# Side-chain changes in an antibody Fv designed against Lsr2

The target, an Lsr2 family protein from Corynebacterium: MARRYVPQIFDDLDGTELTESDATEIHFSVDGTAYMLEVSEDNARKFHEALEPFISSATKESGRGRRRSSYRNNVSSEATKARNRAIRKWANENGYHVAPRGQIKKEIIEAYDRAHPVNKDS

The starting antibody Fv: VH: EVQLVQSGAEVKKPGESLKISCKGSGYSYNNNIIGWVRQMPGKGLEWMGVINLFNSVTRYSPSFQGQVTISADKSISTAYLQWSSLKASDTAMYYCARILRLGRRSRSPKGMAVWGKGTTVTVSS VL: QSVLTQPPSASGTPGQRVTISCSGSSSNSGYGSAYWYQQLPGTAPKLFIYRNNERASGVPDRFSGSKSGTSASLAISGLRSEDEADYYCAANDRRKRVRVFGTGTKVTVL

The predicted pose of the binder on its target:
């Protein structure tokens, strides 16, 4: 029998085994030292919640090297996710076939936009 | 070679508290997770939970959540299993085991590969 | 509640092959790789097989493991009297993020 590598992913905090879909990488720095954690989605949420009071009180540094963050929390990113959820919901209700994940077909997006016009007086 | 030394056998009465220990040798990122396993007389193995010795983060089996406390003292590389009020049904052998990992996504994660010899706990009136 | 079911006993004569099954509850469980432990009477469990079919250091090659779907199997070929022990499968339930041991199988050498 040929050897088969069976990848296993373990939560760095509590040692529990994760699926690939649950495994979340967090990259962060503290005073110039870089770290990486691989954790469950639940532990990633706890990490971000623990940091929220410090981040919300901090001044974001906008100098020459814009801060790189593994955080996925900006307005345009959330608006895009909300729009995609709305398109999928509408498409399913209106007889279009759309995958639960991945890129939404252009024709479906266009059909959604025709049904939900933003402003016709441009 | 990594070894786990468990505290000695205990004979207790219902309602008493108890704290048993599991001491490992040396510090290692790959060897800093300790799990606890119960084996009731004549029964199989039951996973109780785990603790990370470096930061005391715990994960309990739902069956044992709220029934026992898992804790650690990092300075002496020791994990603990503790009851605030023992029941006769807590009579069992209690093993600790070390989870061994080689790197972040080790191709040879061995799970509970190193076991203590166990602590017998007897709870009777 | 997660359950890994094993036959309560298995037996054979010296030299025979004995197999032990380990079954999960369903195909959509979160179970990962199978592990197998030998527990000799009065001793702590010892890891024999990890990652479905990898033998731990010092385990004779007459012990082999396999996994297909939600079922795992331990085979002991060339059965010897020293193999008389309890055998437990185990797996991580990755959905519940817990470790589960099988119900155990007592192997008797006749």
């Amino acid at each position: 029998m040929a050897r088969r590598y069976v990848p296993q992913i373990f939560d760095d905090l509590d040692g529990t085994e994760l699926t690939e879909s649950d495994a979340t990488e967090i990259h962060f720095s503290v005073d110039g030292t870089a770290y990486m954690l691989e954790v469950s989605e639940d532990n990633a949420r706890k990490f971000h919640e623990a940091l929220e009071p410090f981040i919300s009180s901090a001044t974001k540094e906008s100098g020459r090297g814009r801060r790189r963050s593994s955080y996925r929390n900006n307005v345009s990113s959330e608006a895009t996710k909300a729009r995609n959820r709305a398109i999928r919901k509408w498409a399913n209700e209106n007889g279009y076939h759309v995958a639960p994940r991945g890129q939404i077909k252009k024709e479906i997006i266009e059909a959604y936009d025709r049904a939900h016009p933003v402003n016709k007086d441009s | 070679e990594v070894q786990l030394v468990q505290s000695g056998a205990e004979v207790k009465k219902p309602g008493e508290s108890l704290k048993i220990s599991c001491k490992g040798s040396g510090y290692s990122y790959n060897n800093n997770i300790i799990g606890w396993v119960r084996q009731m007389p004549g029964k199989g193995l039951e996973w109780m939970g785990v603790i990370n010795l470096f930061n005391s983060v715990t994960r309990y089996s739902p069956s044992f959540q709220g029934q026992v406390t898992i804790s650690a003292d990092k300075s002496i590389s020791t994990a603990y299993l503790q009851w605030s009020s023992l029941k006769a049904s807590d009579t069992a052998m209690y093993y600790c085991a070390r989870i061994l990992r080689l790197g972040r996504r080790s191709r040879s994660p061995k799970g509970m590969a190193v076991w203590g010899k166990g602590t017998t706990v007897t709870v009777s009136s | 509640q997660s359950v890994l079911t094993q036959p309560p006993s298995a037996s054979g004569t010296p030299g025979q092959r004995v197999t032990i099954s380990c079954s999960g509850s369903s195909s959509n469980s979160g179970y990962g790789s199978a592990y197998w432990y030998q527990q000799l009477p009065g001793t702590a469990p010892k890891l024999f097989i990890y990652r479905n079919n990898e033998r731990a250091s010092g385990v004779p090659d007459r012990f082999s493991g396999s996994k297909s779907g939600t079922s795992a199997s331990l085979a002991i070929s060339g059965l010897r009297s020293e193999d008389e022990a309890d055998y437990y499968c185990a797996a991580n339930d990755r959905r519940k993020r817990v470790r589960v041991f099988g119900t155990g199988t007592k192997v008797t050498v006749l």

The site centres on an acidic target loop running from Phe10 to Thr19, flanked by strand residues Glu25 and Glu38. Numbering is sequential along each chain. All structures and outcomes here are computed, with no laboratory measurement. Each variant is built on the current lead, initially the starting design.

## Heavy-chain arginine 104 to lysine, light-chain tyrosine 35 to phenylalanine

This variant is predicted to bind about as strongly as the starting design, which stays the lead. In CDR-H3, Lys104 trades arginine's salt bridges with target Glu25 and Glu38 for one with Asp12. In CDR-L1, Phe35 lacks the hydroxyl that bonded to target Gln8. Neither original interaction appears essential.

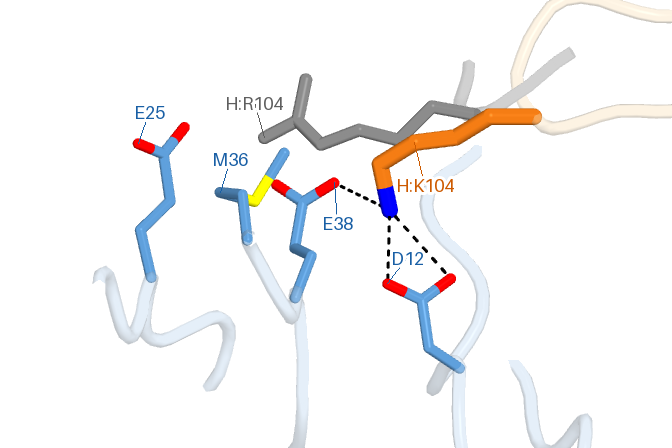
Heavy-chain arginine 104 (gray) to lysine (orange), with target Asp12, Glu25, Met36 and Glu38 in blue. These views use one predicted model apiece and draw its polar contacts as dashes; the text follows the consensus of the predictions, so the two can differ.

## Heavy-chain arginine 105 to glycine and lysine 110 to phenylalanine

Given these CDR-H3 changes, the variant is expected to surpass the starting design in binding, and it becomes the current lead. Gly105 gives up contacts with target Tyr5, Ile9 and Glu38. Where Lys110 had no lasting contact, Phe110 rests against target Phe10 and Gly15, and the antibody repositions. Burying an aromatic ring plausibly helps, though either change could contribute.

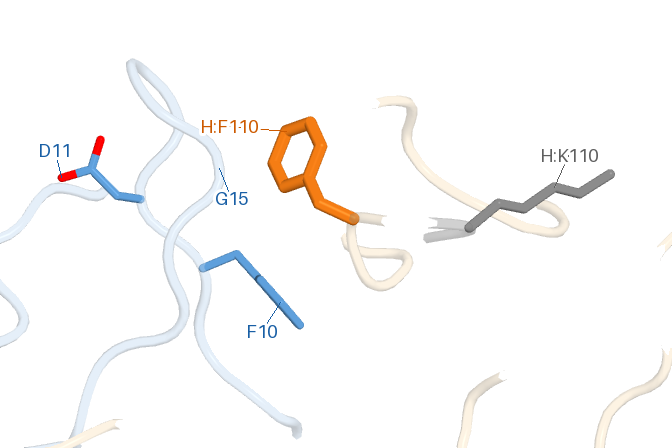
Heavy-chain lysine 110 to phenylalanine near target Phe10 and Gly15, with the old binder overlaid on the new pose.

## Heavy-chain valine 50 to asparagine and phenylalanine 110 to glutamine

Predicted binding after these changes is reduced. Asn50 in CDR-H2 replaces valine's packing against target Asp14 with a hydrogen bond to its backbone. Gln110 still meets target Phe10 but leaves Gly15, and the pose moves. Polar groups may compensate poorly for lost nonpolar packing.

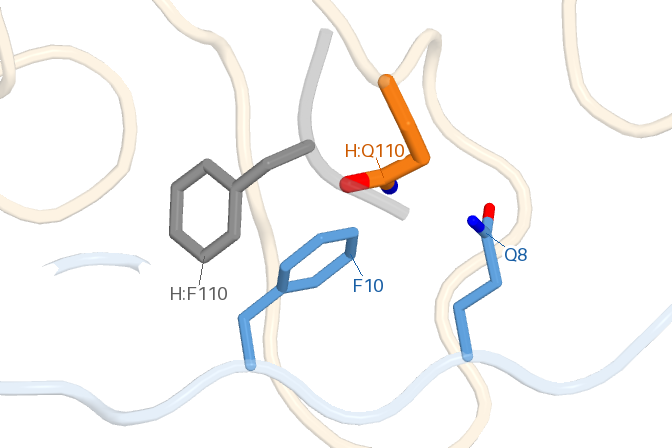
Heavy-chain phenylalanine 110 to glutamine near target Gln8 and Phe10, with the old binder overlaid on the new pose.

## Light-chain asparagine 92 to alanine and arginine 97 to tyrosine

This CDR-L3 variant is predicted to lose affinity. Ala92 touches target Glu17 but loses the hydrogen bond. Tyr97 lies against target Thr16, Leu18 and Asp22, giving up arginine's salt bridge to Asp14 and hydrogen bonds to Thr16 and Ser40. This acidic patch seems to prefer polar partners.

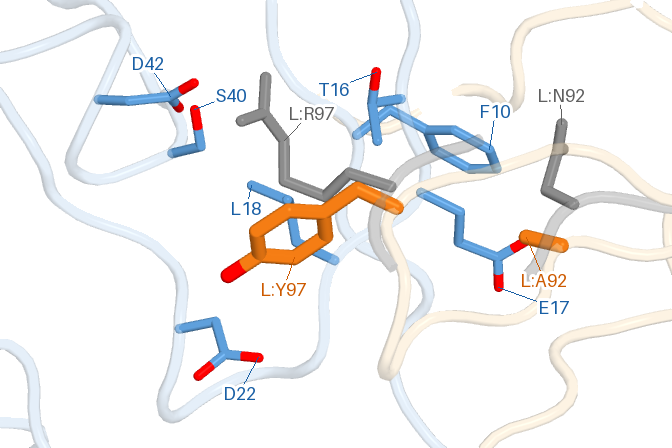
Light-chain asparagine 92 to alanine and arginine 97 to tyrosine, with target Thr16, Glu17, Leu18 and Asp22.

## Heavy-chain proline 109 to lysine, light-chain arginine 99 to tyrosine

This variant is predicted to bind far less strongly. Pro109 in CDR-H3 had sat against target Phe10, and Arg99 in CDR-L3 had bonded to the backbone of target Gly15. No reliable arrangement emerges for the new complex, so its contacts cannot explain the loss.

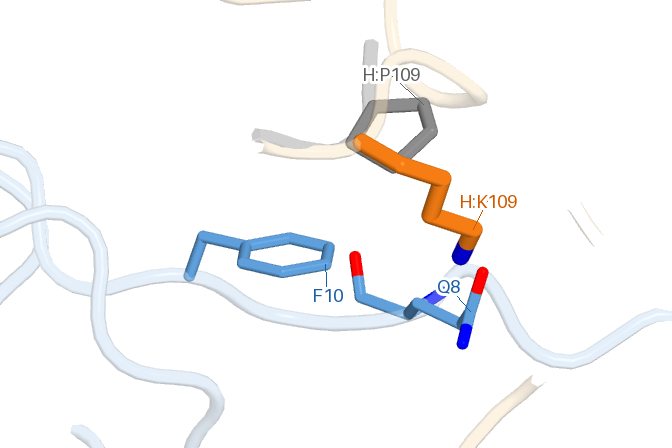
Heavy-chain proline 109 to lysine near target Gln8 and Phe10, with the variant overlaid on the earlier pose.

## Heavy-chain valine 57 to isoleucine and phenylalanine 110 to leucine

Given this pair, the variant is expected to fall short of the current lead in binding. Ile57 in CDR-H2 keeps valine's contact with target Leu13. Leu110 holds neither target Phe10 nor Gly15, and the antibody shifts. A branched side chain may cover this surface less well than a flat ring.

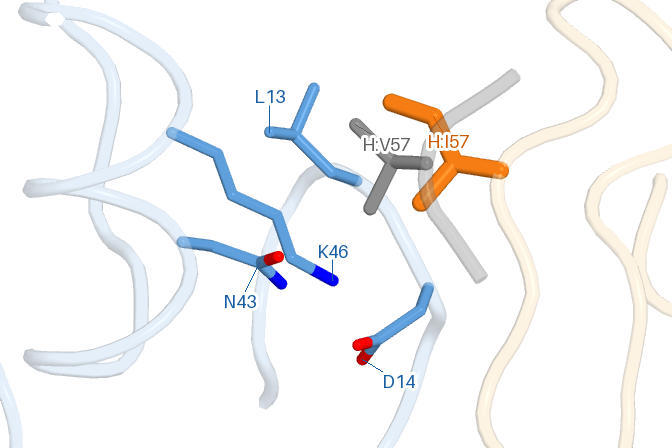
Heavy-chain valine 57 to isoleucine, with target Leu13, Asp14, Asn43 and Lys46.

## Heavy-chain valine 57 to isoleucine alone

Predicted binding after this change is improved, and the variant becomes the current lead. The partner remains target Leu13, so the extra carbon may simply make a snugger fit. The result also points to heavy-chain Leu110 as the previous variant's liability.

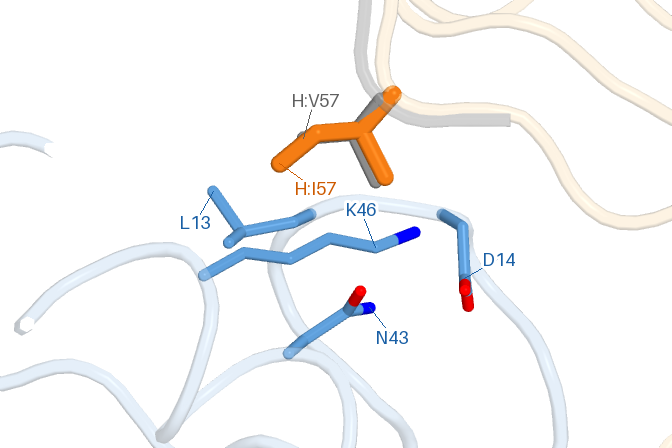
Heavy-chain valine 57 to isoleucine on its own, with target Leu13, Asp14, Asn43 and Lys46.

## Heavy-chain phenylalanine 110 to tyrosine, light-chain asparagine 92 to phenylalanine

This variant is predicted to lose much affinity. Tyr110 retains target Phe10 and Gly15. Phe92 drops the hydrogen bond to target Glu17 and spreads onto Phe10, Gly15 and Thr16, while light-chain Arg97 loses its bridge to target Asp14. Both rings now meet the same residues, suggesting crowding.

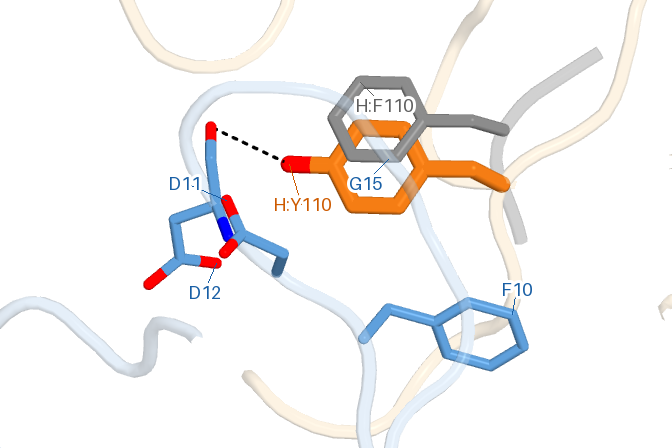
Heavy-chain phenylalanine 110 to tyrosine, with target Phe10, Asp11, Asp12 and Gly15.

## Heavy-chain valine 50 to phenylalanine and isoleucine 57 to leucine

This CDR-H2 variant is predicted to bind far less strongly. Phe50 extends beyond target Asp14 to Thr16, which heavy-chain Arg59 no longer packs against. Leu57 leaves target Leu13 for Lys46. Excess bulk at 50, different branching at 57, or both could be responsible.

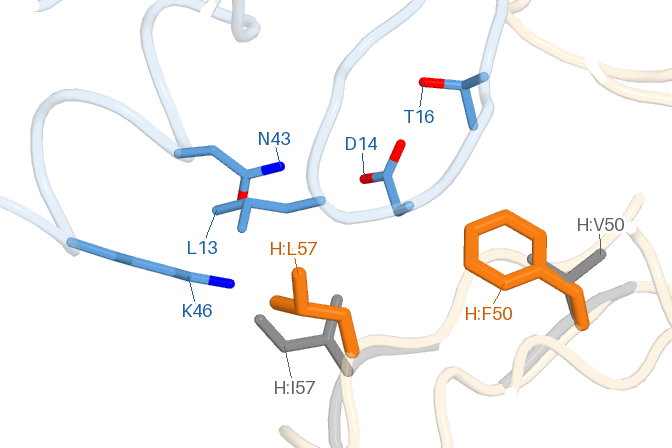
Heavy-chain valine 50 to phenylalanine and isoleucine 57 to leucine near target Leu13, Asp14, Thr16 and Lys46, with the old binder overlaid on the new pose.

## Heavy-chain proline 109 to leucine, light-chain arginine 94 to tyrosine

Given these changes, the variant is expected to fall far short of the current lead in binding. Leu109 still touches target Phe10, and Tyr94 in CDR-L3 keeps target Glu17 and Leu18 while adding Thr19. The contacts explain little. Losing proline's rigidity or arginine's charge may matter.

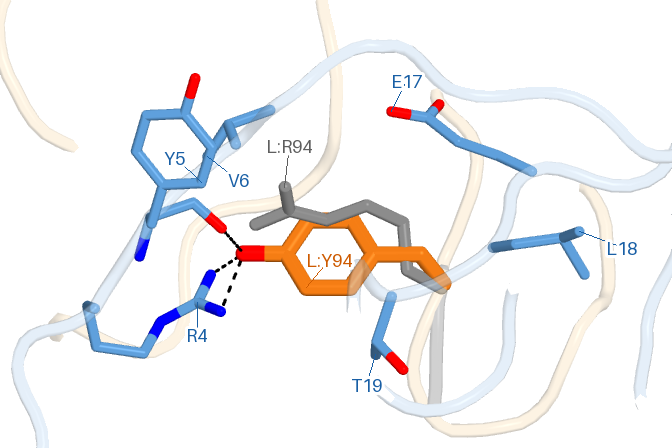
Light-chain arginine 94 to tyrosine near target Glu17, Leu18 and Thr19, with the old binder overlaid on the new pose.

## Heavy-chain arginine 107 to leucine and proline 109 to isoleucine

Predicted binding after these CDR-H3 changes is greatly reduced. Leu107 exchanges a salt bridge with target Glu38 for packing and a backbone hydrogen bond with Tyr5. Ile109 loses target Phe10, the pose moves, and heavy-chain Phe110 comes away from target Gly15. Proline may help shape this loop, although it has only been replaced alongside another change.

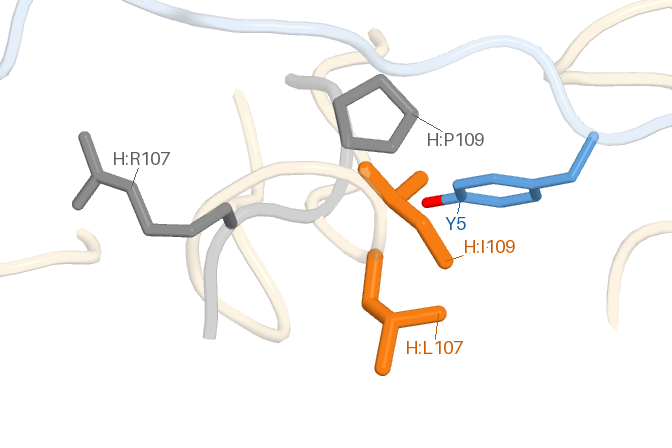
Heavy-chain arginine 107 to leucine and proline 109 to isoleucine, with target Tyr5 and the old binder overlaid on the new pose.

## Heavy-chain asparagine 55 to leucine, light-chain valine 98 to threonine

This variant is predicted to gain affinity and becomes the current lead. Asn55 in CDR-H2 only grazed target Leu13, whereas Leu55 packs against it. Position 98 in CDR-L3 makes no lasting contact either way. As the antibody resettles, heavy-chain Arg59 takes over bonds to target Asp14 and Thr16 from light-chain Arg97. Better nonpolar cover of Leu13 is a plausible cause, though Thr98 could act indirectly.

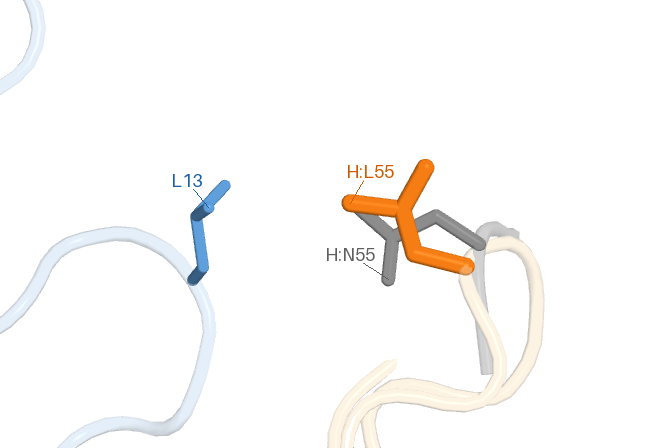
Heavy-chain asparagine 55 to leucine, with target Leu13.

## Light-chain asparagine 92 to glutamine

The Gln92 variant is predicted to bind less strongly. Asparagine hydrogen-bonded to target Glu17, and the longer amide reaches the backbone of both Gly15 and Glu17. Meanwhile heavy-chain Ile57 loses target Leu13, so the new bonding may come at the cost of packing elsewhere.

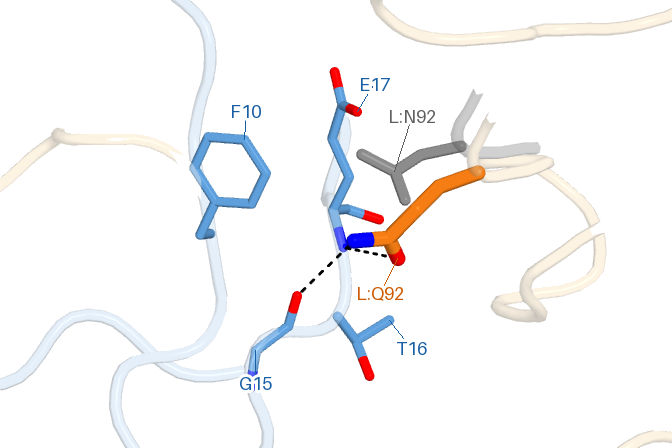
Light-chain asparagine 92 to glutamine, with target Phe10, Gly15, Thr16 and Glu17.

## Heavy-chain serine 106 to arginine, light-chain asparagine 92 to glutamine

Given this pair, the variant is expected to trail the current lead in binding. Ser106 in CDR-H3 had no lasting partner, while Arg106 approaches the like-charged target Arg101. Gln92 touches target Glu17 without a hydrogen bond, and heavy-chain Ile57 again loses target Leu13. Gln92 alone already lowers predicted binding, so repulsion need not be the cause.

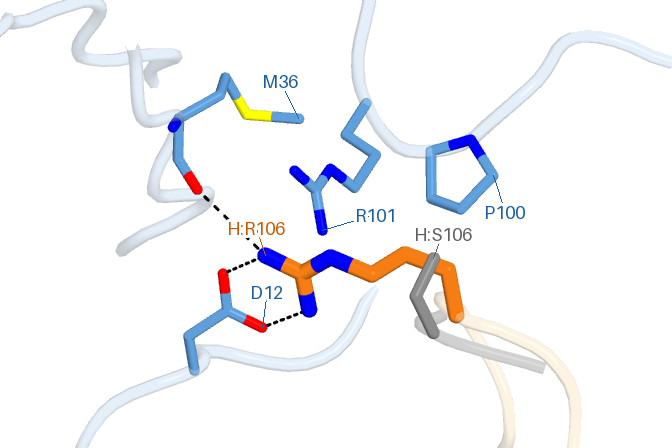
Heavy-chain serine 106 to arginine, with target Asp12, Met36, Pro100 and Arg101 and the old binder overlaid on the new pose.

## Heavy-chain asparagine 30 to threonine and serine 106 to arginine

Predicted binding after these changes is about the same, so neither is kept. Position 30 in CDR-H1 stays clear of the target. Arg106 now forms a salt bridge with target Glu25 and lies against Met36. An exposed ion pair may barely repay the cost of shedding water.

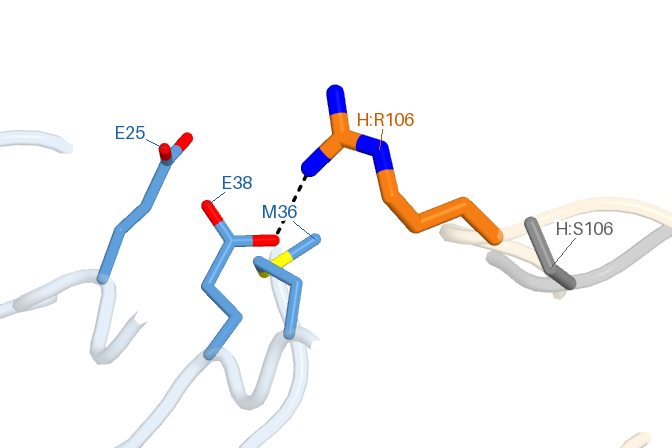
Heavy-chain serine 106 to arginine, with target Glu25, Met36 and Glu38.

## Light-chain glycine 30 to aspartate and asparagine 92 to glutamine

This variant is predicted to keep the affinity of the current lead, which stays in place. Unlike glycine, Asp30 in CDR-L1 brushes target Thr19. Gln92 again bonds to the backbone of target Gly15 and Glu17, but this time heavy-chain Ile57 keeps target Leu13. Asp30 seems to offset glutamine's cost, though its slight contact hardly explains how.

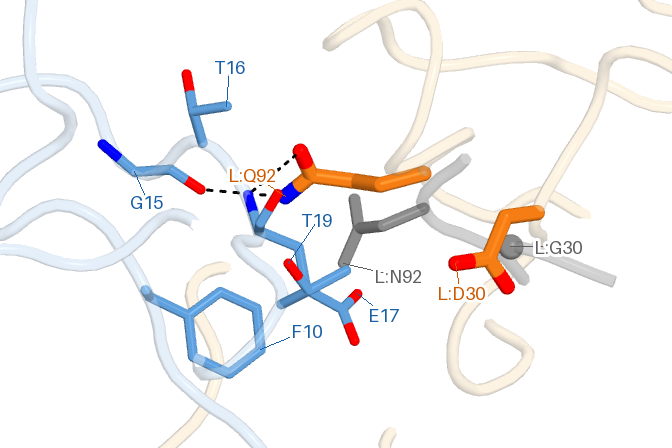
Light-chain glycine 30 to aspartate and asparagine 92 to glutamine, with target Gly15, Thr16, Glu17 and Thr19.

## The overall best design

The best design carries heavy-chain Leu55, Ile57, Gly105 and Phe110, plus light-chain Thr98. It is predicted to bind far better than the starting design, with moderate confidence in the modelled interface.

Its sequence: VH: EVQLVQSGAEVKKPGESLKISCKGSGYSYNNNIIGWVRQMPGKGLEWMGVINLFLSITRYSPSFQGQVTISADKSISTAYLQWSSLKASDTAMYYCARILRLGRGSRSPFGMAVWGKGTTVTVSS VL: QSVLTQPPSASGTPGQRVTISCSGSSSNSGYGSAYWYQQLPGTAPKLFIYRNNERASGVPDRFSGSKSGTSASLAISGLRSEDEADYYCAANDRRKRTRVFGTGTKVTVL

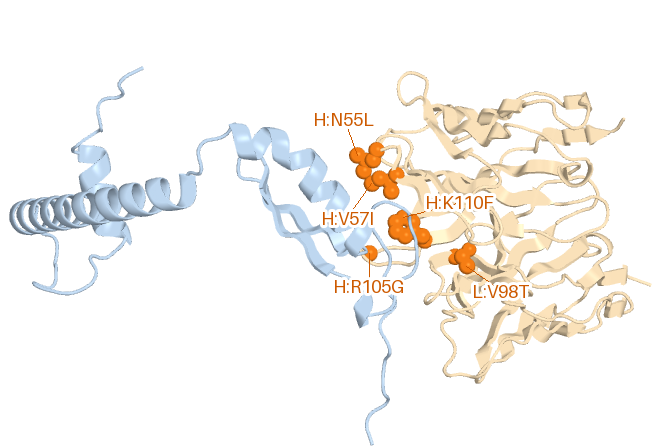
The whole final complex, with the target pale blue, the binder pale orange and side chains that differ from the start as orange spheres.

## What this target wants from a binder

The predictions favor well-fitted nonpolar cover of two target residues. Leu13 suits heavy-chain Leu55 and Ile57, with Asn52 bonding to its backbone. Phe10 suits heavy-chain Pro109 and Phe110, whose ring also covers target Gly15.

Around these, the predictions favor positive and polar partners. Heavy-chain Arg59 pairs with target Asp14 and Asp42, heavy-chain Arg101 with Asp12, and heavy-chain Arg107 with Glu25 and Glu38. Light-chain Arg97 meets target Asp22 and Asp42, light-chain Arg99 bonds to the Gly15 backbone, and the short amide of light-chain Asn92 suits Glu17.

The predictions disfavor replacing heavy-chain Pro109, Phe110 or Val50, and putting aromatic rings at light-chain 92, 94, 97 or 99, although these warnings all rest on paired changes. Extra salt bridges or hydrogen bonds do not reliably improve predicted binding, so the packing on target Leu13 and Phe10 deserves protection first.